Mutating a minibinder against a fimbrial protein

The target was a fimbrial protein from Enterobacteriaceae, with this sequence: MGQKVDLGKWASNYFTGTGFETTKTPFHIKVKDCPASVTTVAVLFDGARDQSDNSLLAINGGASGVAIKLYEHDRSTAVSLGKTSAKQTVTPGTSGGTGSADLEFYADYISTAATVTAGKADGTANFNMIYN

The starting design was a 90-residue minibinder: SLEEQAALIAADMNEEYNDTAEIPFQPKDPKKAEEYLKKGLPVTSYATYTTTFKRSIYGPGFPPIPPVPPGDQKEQKELEKELVKELKNQ

Computed backbone of the complex, before any changes:
């Protein structure tokens, strides 16, 4: 049940110092078949943390000096790993048990060191849906 | 090396990417969940899901290859093929 999001390929010298970010890539988690008793949904993201900045999702594979940052739909509010995201109101369906929501998030690469080195830059977030 | 850079650019080039996961309503402990939900209390999903973020950082001097939405990846893949080909011919 995996989702794969392409954050792109970036030259190591694109990052000019710590805290530089690539363009933000949207991704969506859609919930379906919610009963009427579910009025909001949110996502609880977690995963391996960057050693230098524990608020960031670690990469694996080879690149160094870079991590993954997740944002709420506004592209500005950082998603807190290990904490429930902002809630979204469920849209009721035309019959019971057909409520739905579309939670939009953004992800990018962000430098965590002055020097970024080339390599694979894969990261994995795990998540659970939080109903209400 | 140029070969290593070409390999990084080509990595996962033929993978299918998706920007949307569809998750059915499946609470942990459905009977207890029903009680909580009727009171407006939170419950968690039964399963834990994953989102994998890819691709790579390559050596300096090459233009970035930005992501494209699903369905538009053909053009990006053609550009990646051309860049890999040019790197191998240097």

Every structure and binding outcome here came from computation, not from experiment.

We began with A10→E/E22→K/I23→F, which seemed to leave predicted complex formation unaffected relative to the starting design, our initial parent. Binder position 10 made no steady contact either way, and K22 lay against target K30. On the binder's first strand, F23 kept isoleucine's contacts with target F127 and M129 and also reached I29. The extra hydrophobic contact brought the set no net gain, so the parent stayed.

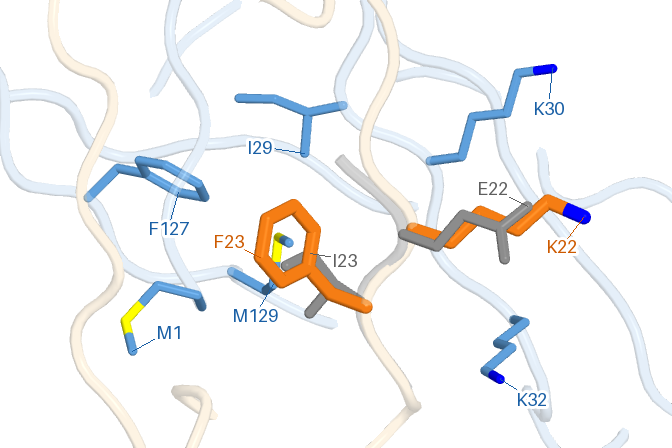
I23→F and E22→K near target I29, K30, F127 and M129, with old side chains gray, new ones orange and target residues blue. Here and below, any dashes link polar atoms that lie close in one sampled model; the description keeps to bonds found in a majority of the models.

With Y58→L present, the binder's hold was predicted to tighten. On the third strand, tyrosine had touched target K9, W10 and A11. Leucine touched only K9 but preserved the backbone hydrogen bonds to target W10 and S12, while binder S56 and G61 gained bonds to target G8 and N13. Perhaps the smaller side chain let this stretch settle closer. This became the parent.

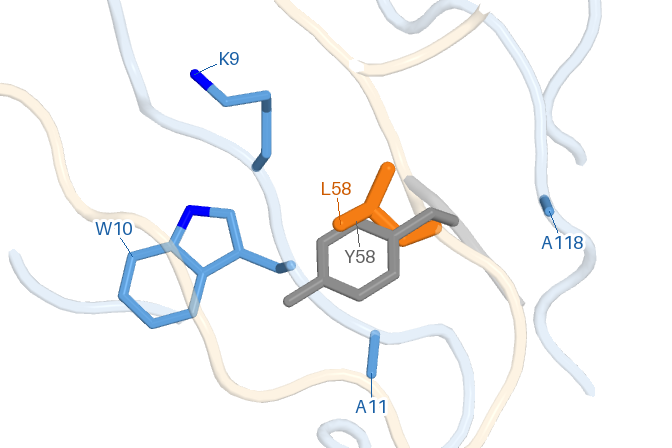
Y58→L beside target K9, W10 and A11.

Next came A21→I/F62→M/P64→N: likely a better binder than the parent, by prediction. On the first strand, I21 reached beyond alanine's contact with target Q3 to the hydrophobic I29 and F127. In a loop, N64 kept proline's contact with target W10, added Y14 and hydrogen-bonded to the backbone of A11. Position 62 only grazed target A11 either way. Added packing and the new bond were both plausible causes, but could not be separated. All three mutations were carried forward.

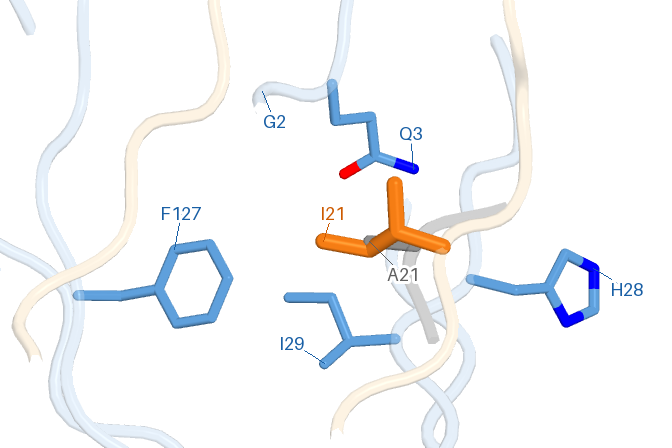
A21→I among target Q3, I29 and F127.

When P67→N was introduced, predicted binding held steady. The loop proline had rested against target D6, L7 and T25. Asparagine lost L7 but hydrogen-bonded to the backbone of D6, possibly an even trade. We kept the parent.

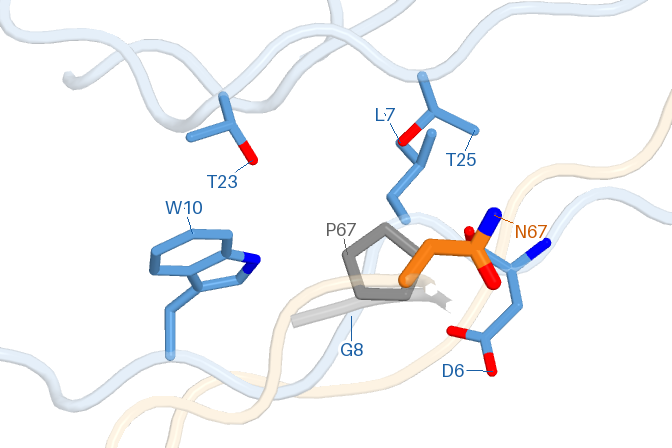
P67→N near target D6, L7 and T25.

Following F53→Y/P67→E/V68→I, the binder was expected to bind less tightly. On the second strand, F53 filled a hydrophobic pocket formed by target V5, L7, F27, L57, I68, L70 and A107. Tyrosine touched the same residues, but burying its hydroxyl may have been costly. E67 exchanged contact with the acidic target D6 for a hydrogen bond to T23, and position 68 stayed peripheral. No single cause was isolated, and the set was dropped.

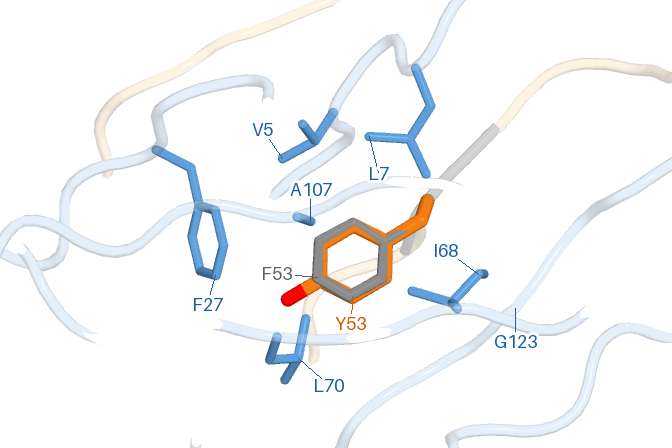
F53→Y among target V5, L7, F27, I68, L70 and A107.

For predicted binding, L58→F was detrimental. Phenylalanine, like leucine, touched target K9 and made backbone bonds to W10 and S12, so contacts did not explain the loss. Since leucine had also beaten tyrosine, we could infer that an aromatic ring suited this site less well. L58 stayed.

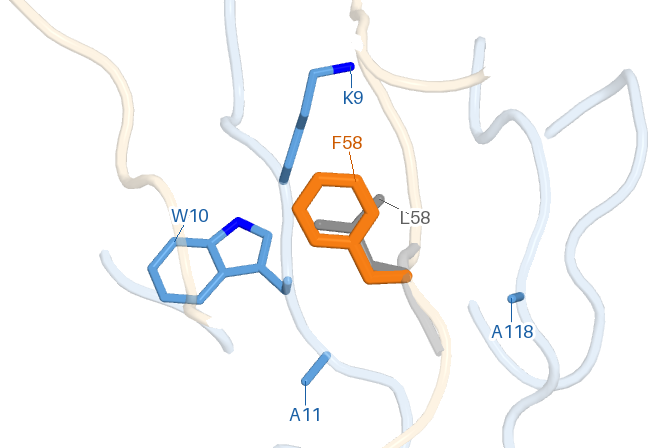
L58→F beside target K9, W10 and A11.

Relative to the parent, L8→Y/R55→M/I65→V seemed to strongly disfavor complex formation in the model. Binder R55, in the loop between the second and third strands, had formed a salt bridge with target D6. Uncharged methionine lost it and lay against target L7, W10 and Y109 instead. Y8 gained target K120 but lost a backbone bond to K9, while V65 kept isoleucine's contacts. The missing salt bridge was one suspect, and none of the mutations was kept.

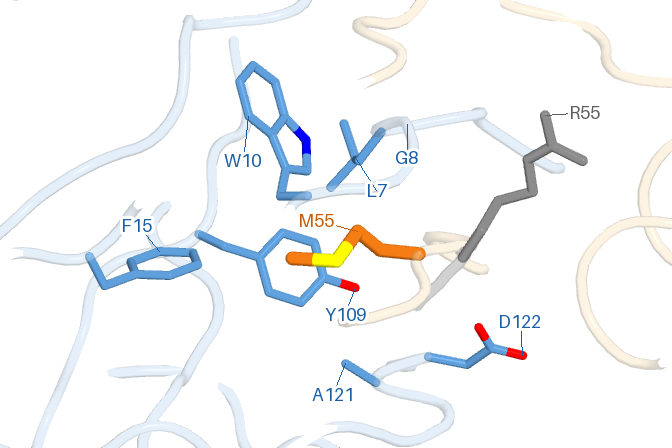
R55→M near target L7, W10, Y109 and D122.

With N18→D in place, the predicted grip was about the same. This loop residue still touched target Q3 and paired with the backbone of K4, but lost its side-chain hydrogen bond to that backbone, as aspartate lacks the amide donor. That bond appeared dispensable. The parent stood.

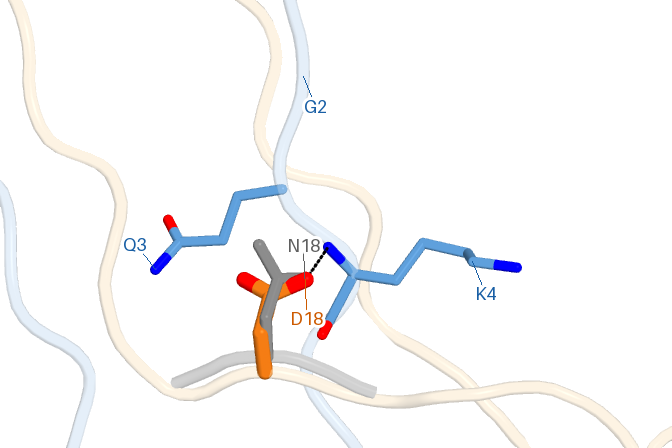
N18→D beside target Q3 and K4.

Then E22→N/T51→E/V68→P: computed to be roughly on par with the parent. On the second strand, E51 gave up threonine's hydrogen bond to target Q3 and gained contact with F127, while the backbone pairing with A125 survived. N22 kept target K30 but lost K32, and position 68 still only brushed D6. The set was tolerated but not adopted.

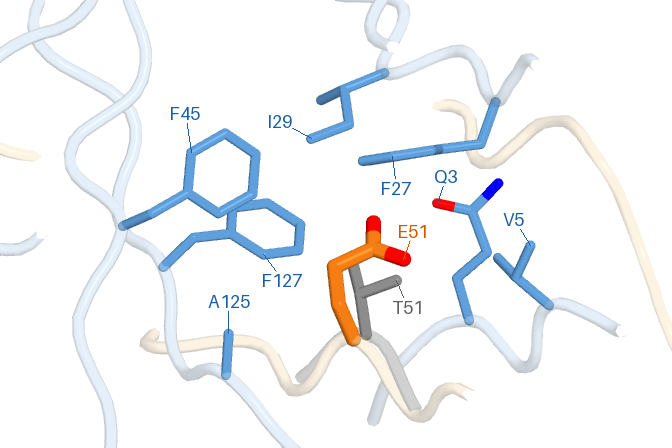
T51→E among target Q3, F27, A125 and F127.

When L8→T was introduced, predicted binding declined. From the first helix, leucine had leaned on target G119 and made a backbone bond to K9. Threonine lost both, although binder I9 picked up a bond to K9. The shorter, polar side chain probably could not reach far enough to seat the helix. We kept L8.

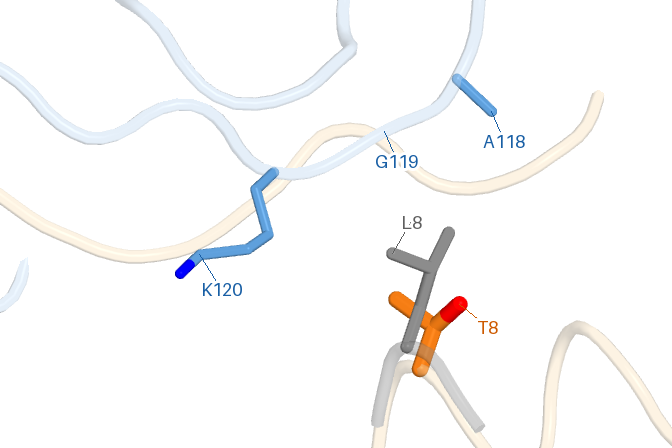
L8→T near target A118, G119 and K120.

Following D19→N, the binder was expected to bind about as tightly as the parent. This loop position retained its backbone bonds to target Q3 and H28, and the new amide added a bond to the backbone of P26. Binder S56 meanwhile lost its bond to target K9. With no net gain, the parent stayed.

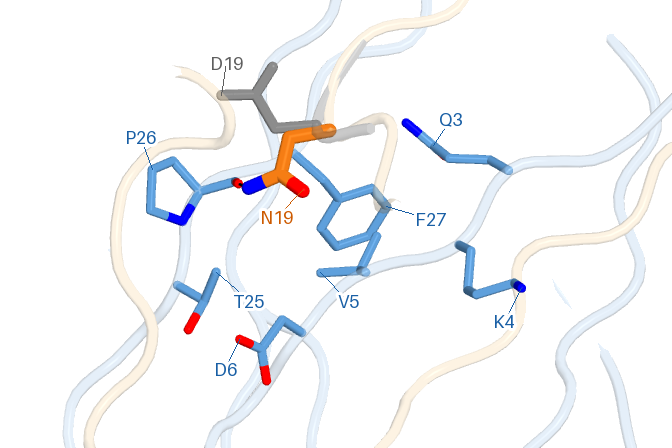
D19→N near target Q3, T25 and P26.

For predicted binding, P70→K was neutral. Neither side chain made steady contact with the target from the third helix, so the new charge presumably had little to act on. It was not kept.

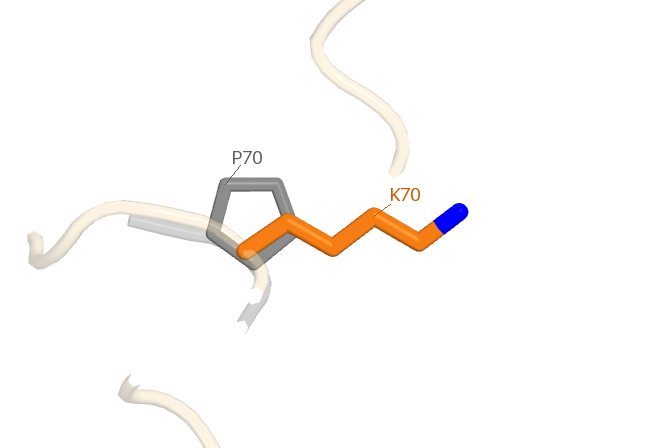
P70→K, with no target residue close enough to be drawn.

Compared with the parent, V43→L/F53→A/R55→W appeared to weaken the modelled complex greatly. Of the target's hydrophobic pocket, A53 touched only L7. W55 lay against target K9 and K120 without the salt bridge to D6, while L43 added contact with target Y131. The emptied pocket and the lost charge pair could each have mattered. The set was discarded.

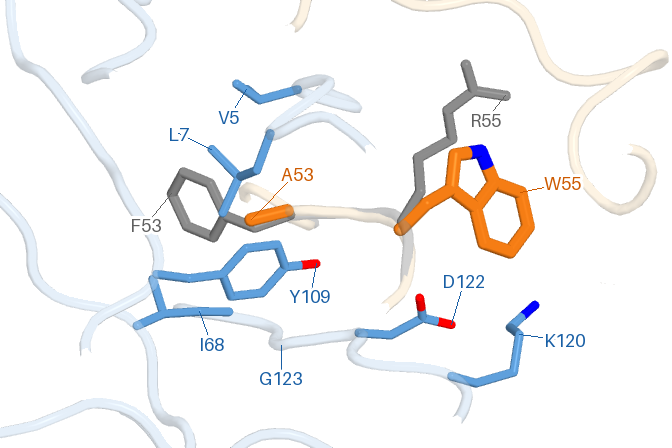
F53→A and R55→W near target V5, L7, I68, Y109 and K120.

With E22→N/V43→T/P67→L present, the hold was predicted to loosen. N22 again lost target K32. T43 kept its backbone bond to target Y131 and gained contact there, while binder P27 lost its own. L67 touched target D6 but no longer L7 or T25. Because N22 had appeared in a neutral set, the two loop mutations were likelier causes, though neither was isolated. The parent remained.

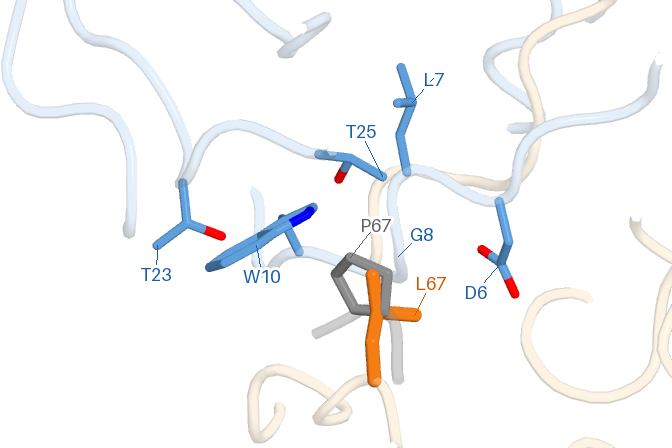
P67→L near target D6, L7 and T25.

Next, D19→M: a binder predicted to match the parent. Methionine added contact with target V5, while binder D12 and K54 lost salt bridges to target K9 and D122. Acid, amide and hydrophobe had all kept the backbone bonds to target Q3 and H28, suggesting that the backbone did the work here. D19 stayed.

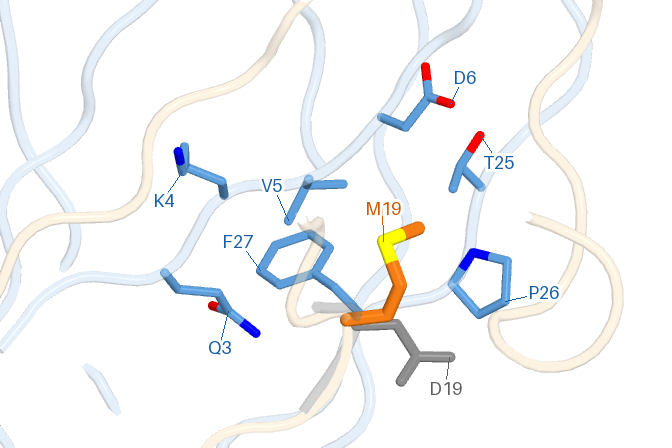
D19→M near target Q3, V5 and P26.

When F53→L was introduced, computed binding held steady. Leucine kept target V5, L7 and I68 and the backbone bond to G123, but lost F27, L57, L70 and A107. A medium-sized hydrophobe apparently filled enough of the pocket. The parent was retained.

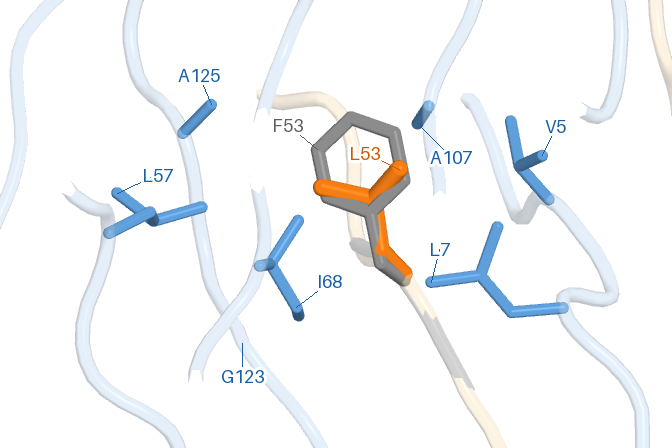
F53→L among target V5, L7, L57 and I68.

The best design overall carried A21→I/Y58→L/F62→M/P64→N. It had a confidently modelled interface and was predicted to bind far better than the starting design: SLEEQAALIAADMNEEYNDTIEIPFQPKDPKKAEEYLKKGLPVTSYATYTTTFKRSILGPGMPNIPPVPPGDQKEQKELEKELVKELKNQ

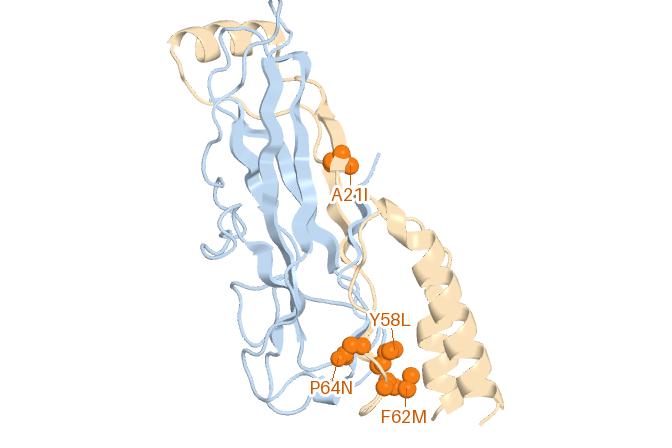
The final complex, target pale blue and binder pale orange, with side chains that differ from the start as orange spheres.

So what did this target want? The predictions favored extensive backbone pairing, with binder positions 19 to 25 running along target H28 to K32, and positions 43 to 58 along target G119 to Y131 and Q3 to S12. On that frame, they favored phenylalanine or leucine at binder position 53, leucine over aromatics at 58, and leucine over threonine at 8. Hydrophobic I21 and hydrogen-bonding N64 were favored as part of a set with M62. R55 looked worth keeping opposite target D6, since both sets that replaced it fared far worse.

Binder positions 18, 19 and 70 tolerated the changes tried, and extra contacts alone did not ensure a predicted gain. The predictions argued against a ring at 58 or a short polar residue at 8 and, less directly because other mutations came along, against tyrosine or alanine at 53 and losing the charge at 55.